Q: What chemical problem does this site on a Streptomyces serine/threonine protein kinase pose for a nanobody? Here are the sequences.

Target: MSDTATVAPGSDGGDVPEGYLGVWDARVDGAGTHRLTLTQGRVGDRVLTLVADGADHHCVYAASLARKPDAEGPLRLTATTVTSGAPLSSCAPGNPTTLALVPDGHLRQTGQPGTTAVTYSRSGSG

Starting nanobody: EVQLVESGGGLVQPGGSLTLSCAASGSSFLILTMAWYRQAPGKKRELVAGITDRGNPFYMDSVKGRFTISRDNAKNSVYLQMNSLRAEDTAVYYCTAMAYSRERKTVSDYWGQGTLVTVSS

A: The binder must cover strands bearing small side chains while accommodating opposite charges, target Asp25 and Arg35. Initially, binder Asp53 pairs with Arg35, and binder Arg54 pairs with Asp25 while lying near Arg35's positive charge. In CDR3, Tyr100 and Val107 rest against target Thr37. Numbering is sequential along each chain. All structures and outcomes here are computed, with nothing measured experimentally.

Q: With the starting design as the reference, what does R54H/K105R do?

A: Predicted affinity falls sharply. Binder Arg54 in CDR2 and Lys105 in CDR3 form salt bridges to target Asp25 and Glu18 respectively, but the variant cannot be placed reliably. Histidine, shorter and mostly neutral, may replace arginine poorly, though neither mutation is isolated.

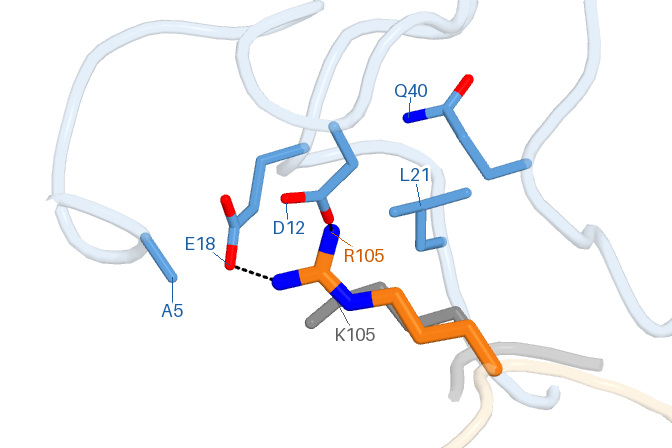
K105R near target Glu18, Leu21 and Gln40, with the old side chain gray, the new orange and target residues blue. Dashes in these pictures mark polar contacts in a single prediction; the description keeps to bonds found in a majority of the models.

Q: What about T106E?

A: It is computed to be unfavorable. Binder Thr106 in CDR3 only grazes target Thr39, and the glutamate design has no dependable pose. So slight a contact does not explain the loss.

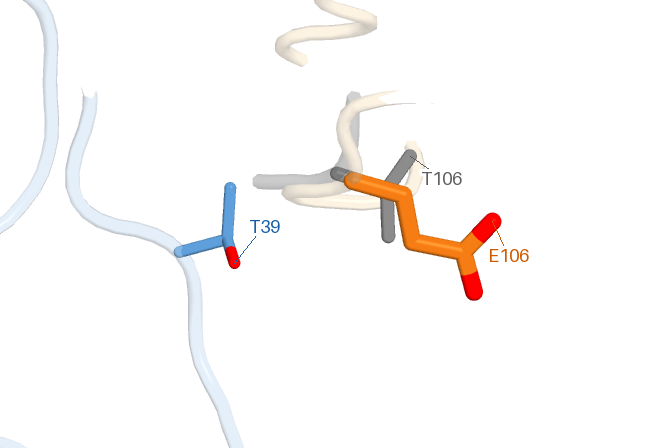
T106E beside target Thr39.

Q: And N56K/K105Y?

A: The modelled interface improves, making this the reference. In CDR2, Asn56 only brushes target Thr33 and Asp53, whereas the longer lysine lies against that aspartate and hydrogen-bonds to the target Gly54 backbone. Binder Tyr105 gives up the salt bridge to target Glu18, still covers Leu21, and adds a backbone-to-backbone hydrogen bond with Gln40. Either mutation could supply the gain.

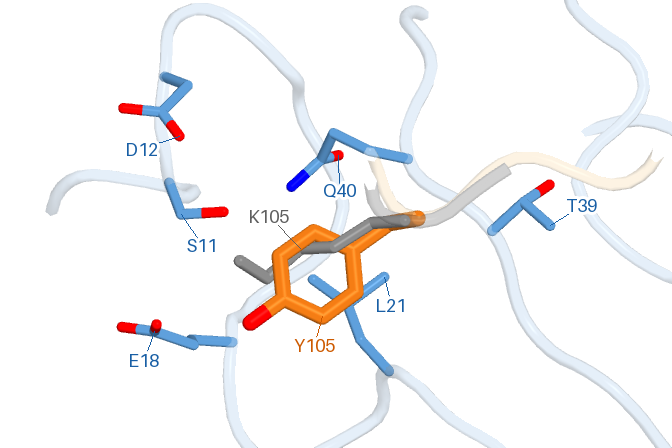
K105Y among target Glu18, Leu21 and Gln40.

Q: How does Y105L compare?

A: It is predicted to be neutral, so tyrosine stays. Leucine keeps the contact with target Leu21 and the backbone bond to Gln40, and also packs against Gln40. Elsewhere, binder Lys56 gains a salt bridge to target Asp53 and a hydrogen bond to the His57 backbone. An aromatic ring seems dispensable at 105.

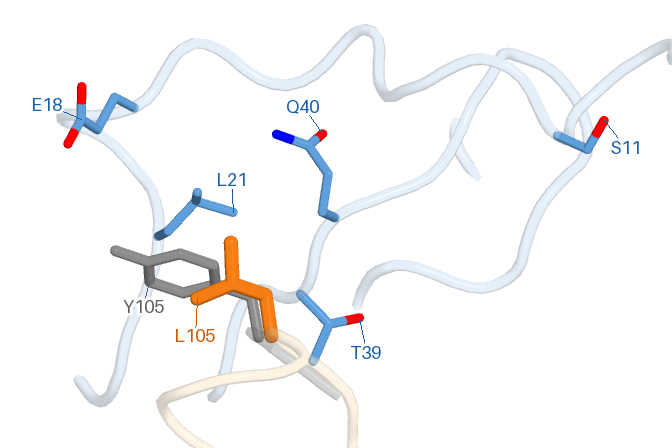
Y105L with target Leu21 and Gln40.

Q: What happens with R54T/Y100L?

A: The calculation strongly disfavors it and finds no convincing placement. Threonine cannot reproduce binder Arg54's salt bridge to target Asp25 or match its reach toward Ser123. Leucine may also cover target Gly22, Val23, Thr37 and Thr39 less well than the flat ring of binder Tyr100.

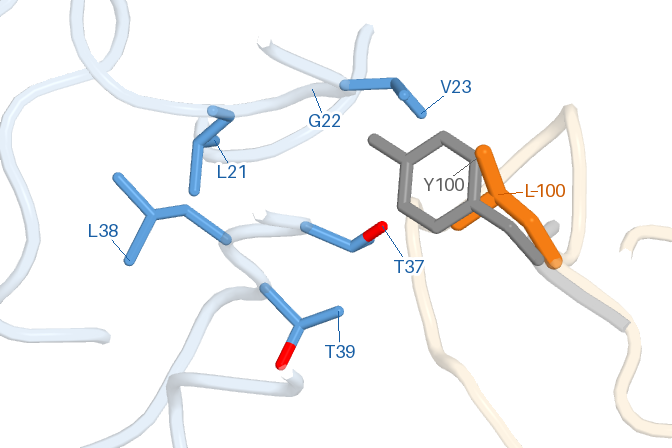
Y100L near target Gly22, Val23, Thr37 and Thr39.

Q: And with S101N/Y105K?

A: Predicted affinity falls. Binder residue 101 in CDR3 makes no lasting contact in either form. Lys105 recovers the salt bridge to target Glu18 and keeps Leu21, but loses the Gln40 backbone bond. Binder Lys56 also gains bonds to target Asp53 and His57, so added charge pairs do not guarantee a better prediction.

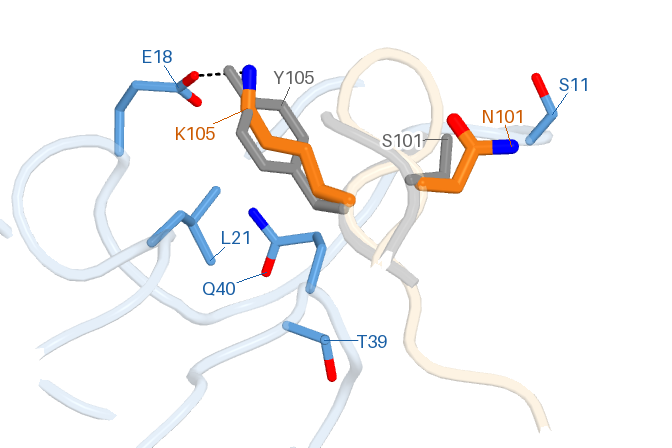
S101N/Y105K with target Glu18, Leu21 and Gln40.

Q: How does Y105A/T106L fare?

A: The modelled interface deteriorates badly, leaving the pose uncertain. Alanine offers little to replace the ring of binder Tyr105 against target Leu21, while leucine adds bulk where binder Thr106 skims target Thr39. Either could be responsible.

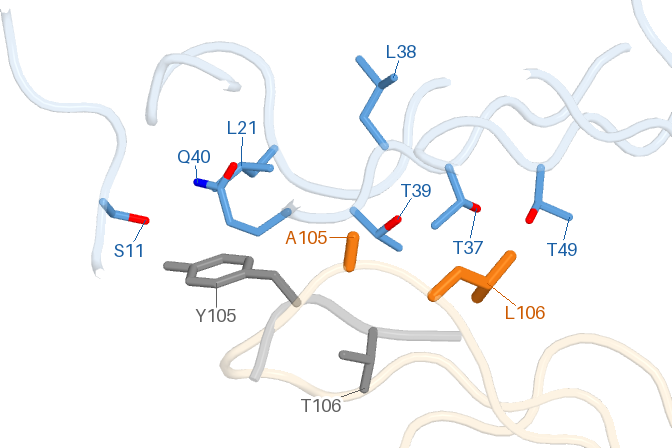
Y105A/T106L laid onto the reference pose, near target Leu21, Thr39 and Gln40.

Q: What is the prediction for R102N/T106N?

A: It is predicted to be strongly deleterious, with no reliable placement. In CDR3, Arg102 hydrogen-bonds to the backbone of target Ser125, which the shorter asparagine may not reach. However, binder Thr106, lightly touching target Thr39, changes too, and even its replacement alone by glutamate is disfavored.

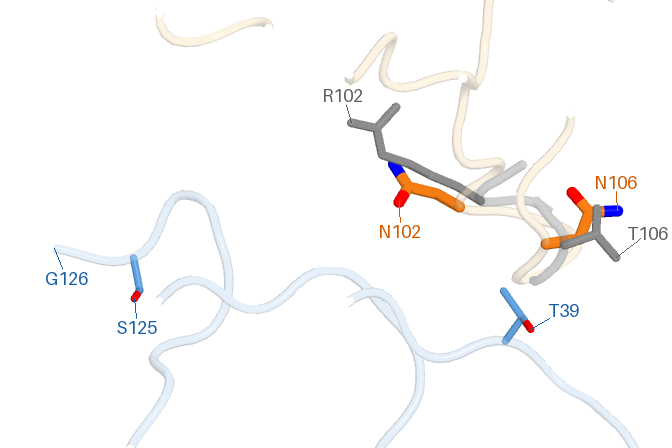
R102N/T106N near target Thr39, Ser125 and Gly126.

Q: What does S28G/Y100F give?

A: It is computed to be favorable and becomes the reference, retaining N56K/K105Y. Residue 28 in CDR1 has no stable contact before or after, and binder Phe100 covers the same target residues as tyrosine. Glycine may ease the loop's conformation, or shedding the ring hydroxyl may make burial cheaper, but the contacts cannot say.

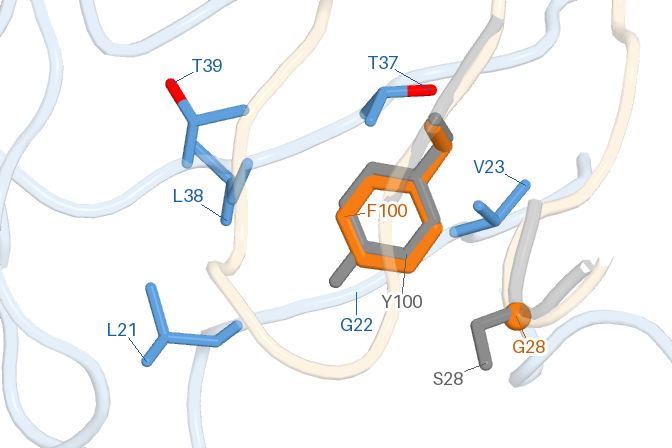
S28G/Y100F with target Gly22, Val23, Thr37 and Thr39.

Q: And S108Y?

A: This design is disfavored by the calculation. Neither serine nor tyrosine at this CDR3 position holds a persistent contact with the target. The larger side chain gains no evident packing, and the cause of the decline is unclear.

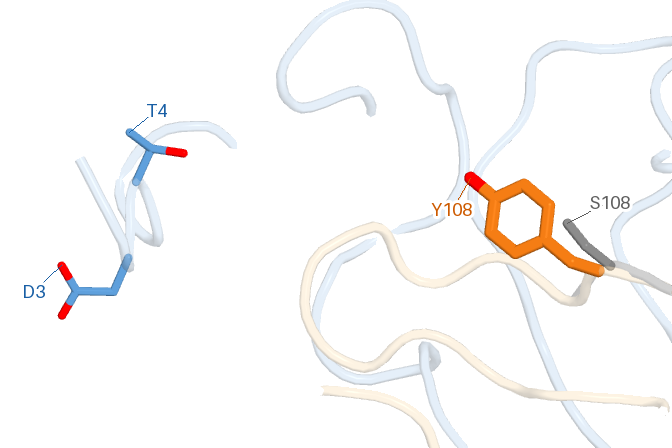
S108Y with target Asp3 and Thr4.

Q: What follows from L30W/R54E?

A: Predicted affinity falls steeply, and no trustworthy pose emerges. Glutamate might seem suited to the nearby target Arg35, but it replaces binder Arg54's salt bridge to Asp25 with a likely repulsion. In CDR1, Leu30 only grazes target Val23 and Arg35, and bulky tryptophan could carry a separate cost there.

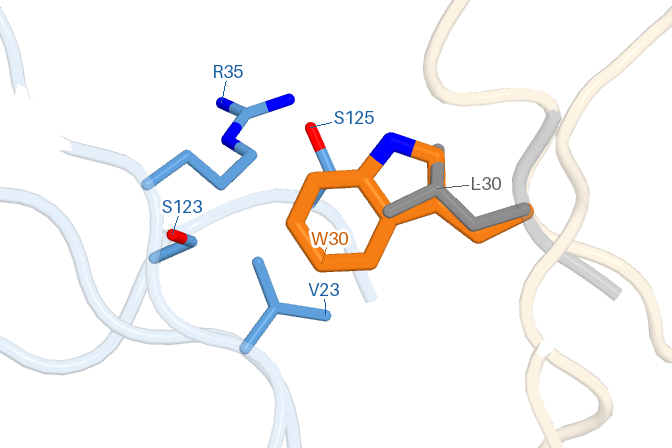
L30W near target Val23 and Arg35.

Q: How about Y105F?

A: It is computed to be unfavorable. Phenylalanine preserves both the packing against target Leu21 and the backbone bond to Gln40, so the contacts leave this unexplained. Only the hydroxyl is removed, yet leucine also lacks one and is neutral against an earlier reference, which argues against a simple need for that group.

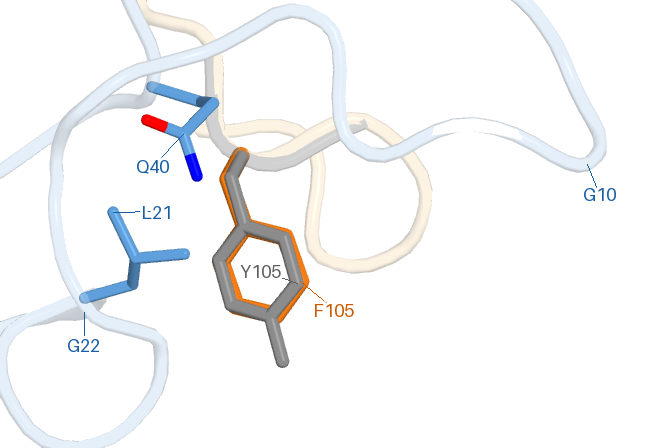
Y105F beside target Leu21 and Gln40.

Q: What does L30Q/D53Y do?

A: The calculation heavily disfavors it and cannot settle on a pose. Tyrosine removes the negative charge with which binder Asp53 pairs with target Arg35, a plausible cause. Glutamine also makes binder position 30 polar near target Val23, so the blame cannot be assigned to one mutation.

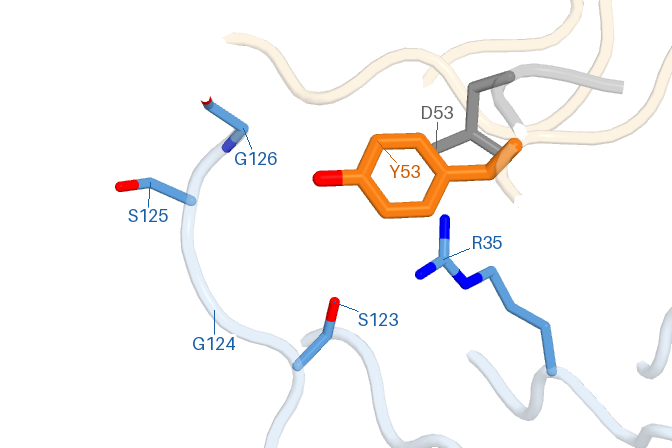
D53Y near target Arg35, Ser123 and Ser125.

Q: And L32Q/R54N?

A: The modelled interface deteriorates greatly. Binder Asn54 loses the salt bridge to target Asp25 and merely brushes Arg35. In CDR1, Gln32 makes only glancing contacts, much as Leu32 does with target Arg35 and Thr37 in the reference. Binder Met98 also loses its packing against target Thr49. Removing the like charge beside Arg35 apparently does not offset these changes.

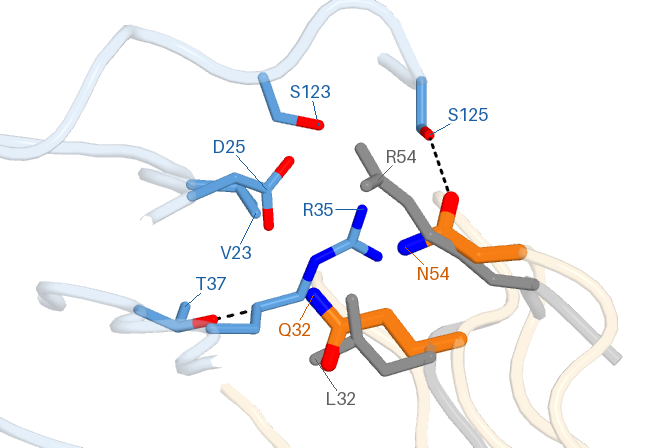
L32Q/R54N among target Val23, Asp25, Arg35 and Thr37.

Q: How does K56T/Y105H compare?

A: It is predicted to be highly deleterious. Binder Thr56 still lies against target Asp53, and binder His105 against target Leu21, but the hydrogen bonds to the backbones of Gly54 and Gln40 disappear. Binder Phe100 also loses target Thr39, while binder Leu32 gains packing against target Arg35. The missing bonds may matter, though the two mutations are not separated.

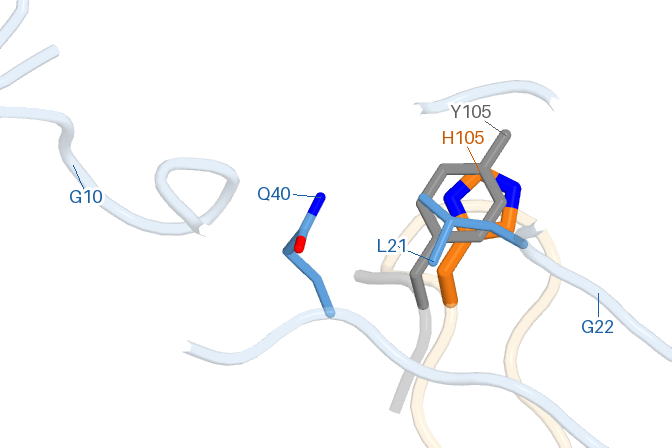
Y105H with target Leu21 and Gln40.

Q: What about R54N/Y105A?

A: Predicted affinity falls far below the reference, with no dependable placement. Asparagine lacks the charge that pairs binder Arg54 with target Asp25, and alanine lacks the bulk that binder Tyr105 lays on target Leu21. Both mutations appear in other strongly disfavored designs, but never alone.

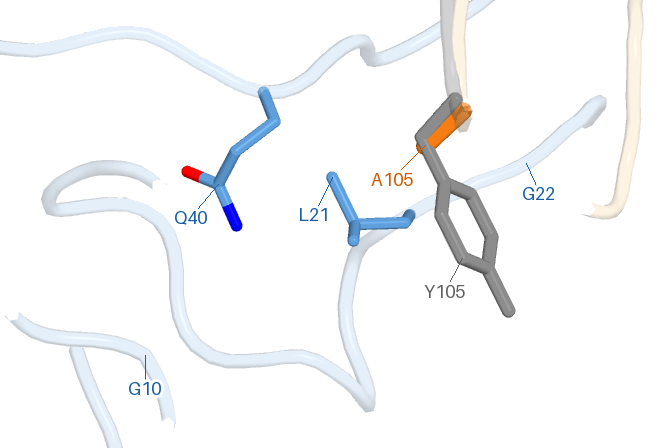
Y105A near target Leu21 and Gln40.

Q: And T33I?

A: Predicted affinity rises sharply, and this becomes the reference. Binder Thr33 in CDR1 has no lasting contact, whereas isoleucine packs against target Val51. Both side chains branch at the beta carbon, but isoleucine is longer and wholly nonpolar, so it probably buries hydrophobic surface that threonine leaves uncovered. Here the gain belongs to a single mutation.

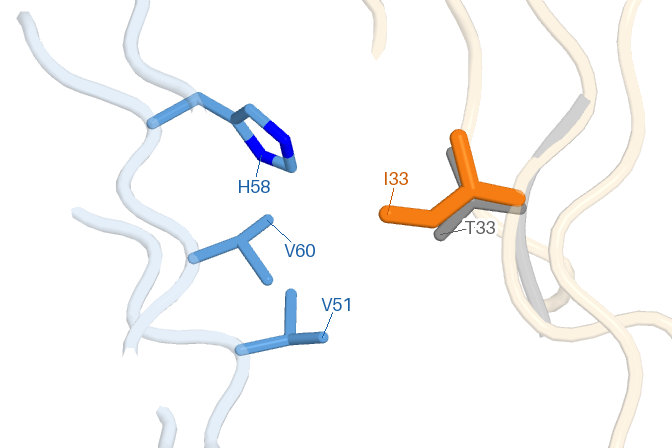
T33I with target Val51, His58 and Val60.

Q: Which design is best overall?

A: The one carrying S28G/T33I/N56K/Y100F/K105Y. It is computed to be far more favorable than the start, and its interface is predicted with confidence.

Final nanobody: EVQLVESGGGLVQPGGSLTLSCAASGSGFLILIMAWYRQAPGKKRELVAGITDRGKPFYMDSVKGRFTISRDNAKNSVYLQMNSLRAEDTAVYYCTAMAFSRERYTVSDYWGQGTLVTVSS

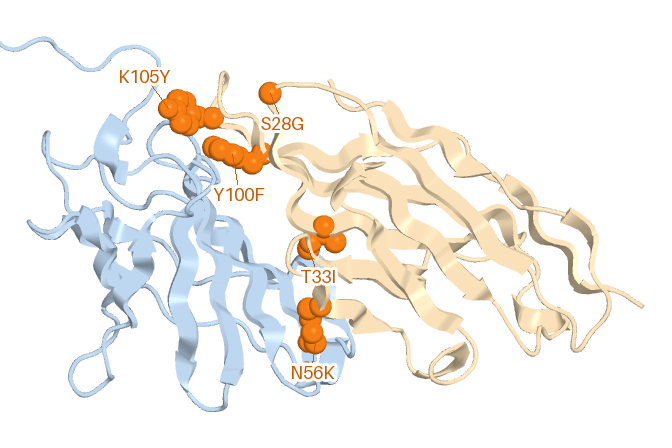
The whole final complex, with the target pale blue, the binder pale orange and the side chains that differ from the start as orange spheres.

Q: What does this target want from a binder?

A: The predictions favor nonpolar coverage of its strands: binder Ile33 on target Val51, the clearest single gain, and binder Phe100 across target Gly22, Val23, Thr37 and Thr39. Binder Leu30, Met98 and Val107 extend that coverage, and binder Phe58 rests on target His58 and Ala86.

In CDR2 they favor complementary charges, with binder Asp53, Arg54 and Lys56 facing target Arg35, Asp25 and Asp53 respectively. In CDR3, Arg102 reaches the target Ser125 backbone, and position 105 suits tyrosine or leucine, lying on target Leu21 with a backbone bond to Gln40.

The predictions argue against glutamate at binder position 106, tyrosine at 108 and phenylalanine at 105, each disfavored alone. They also caution against replacing binder Asp53, Arg54 or Arg102, removing the ring at 100, or shrinking 105 to alanine, although that evidence comes only from paired mutations.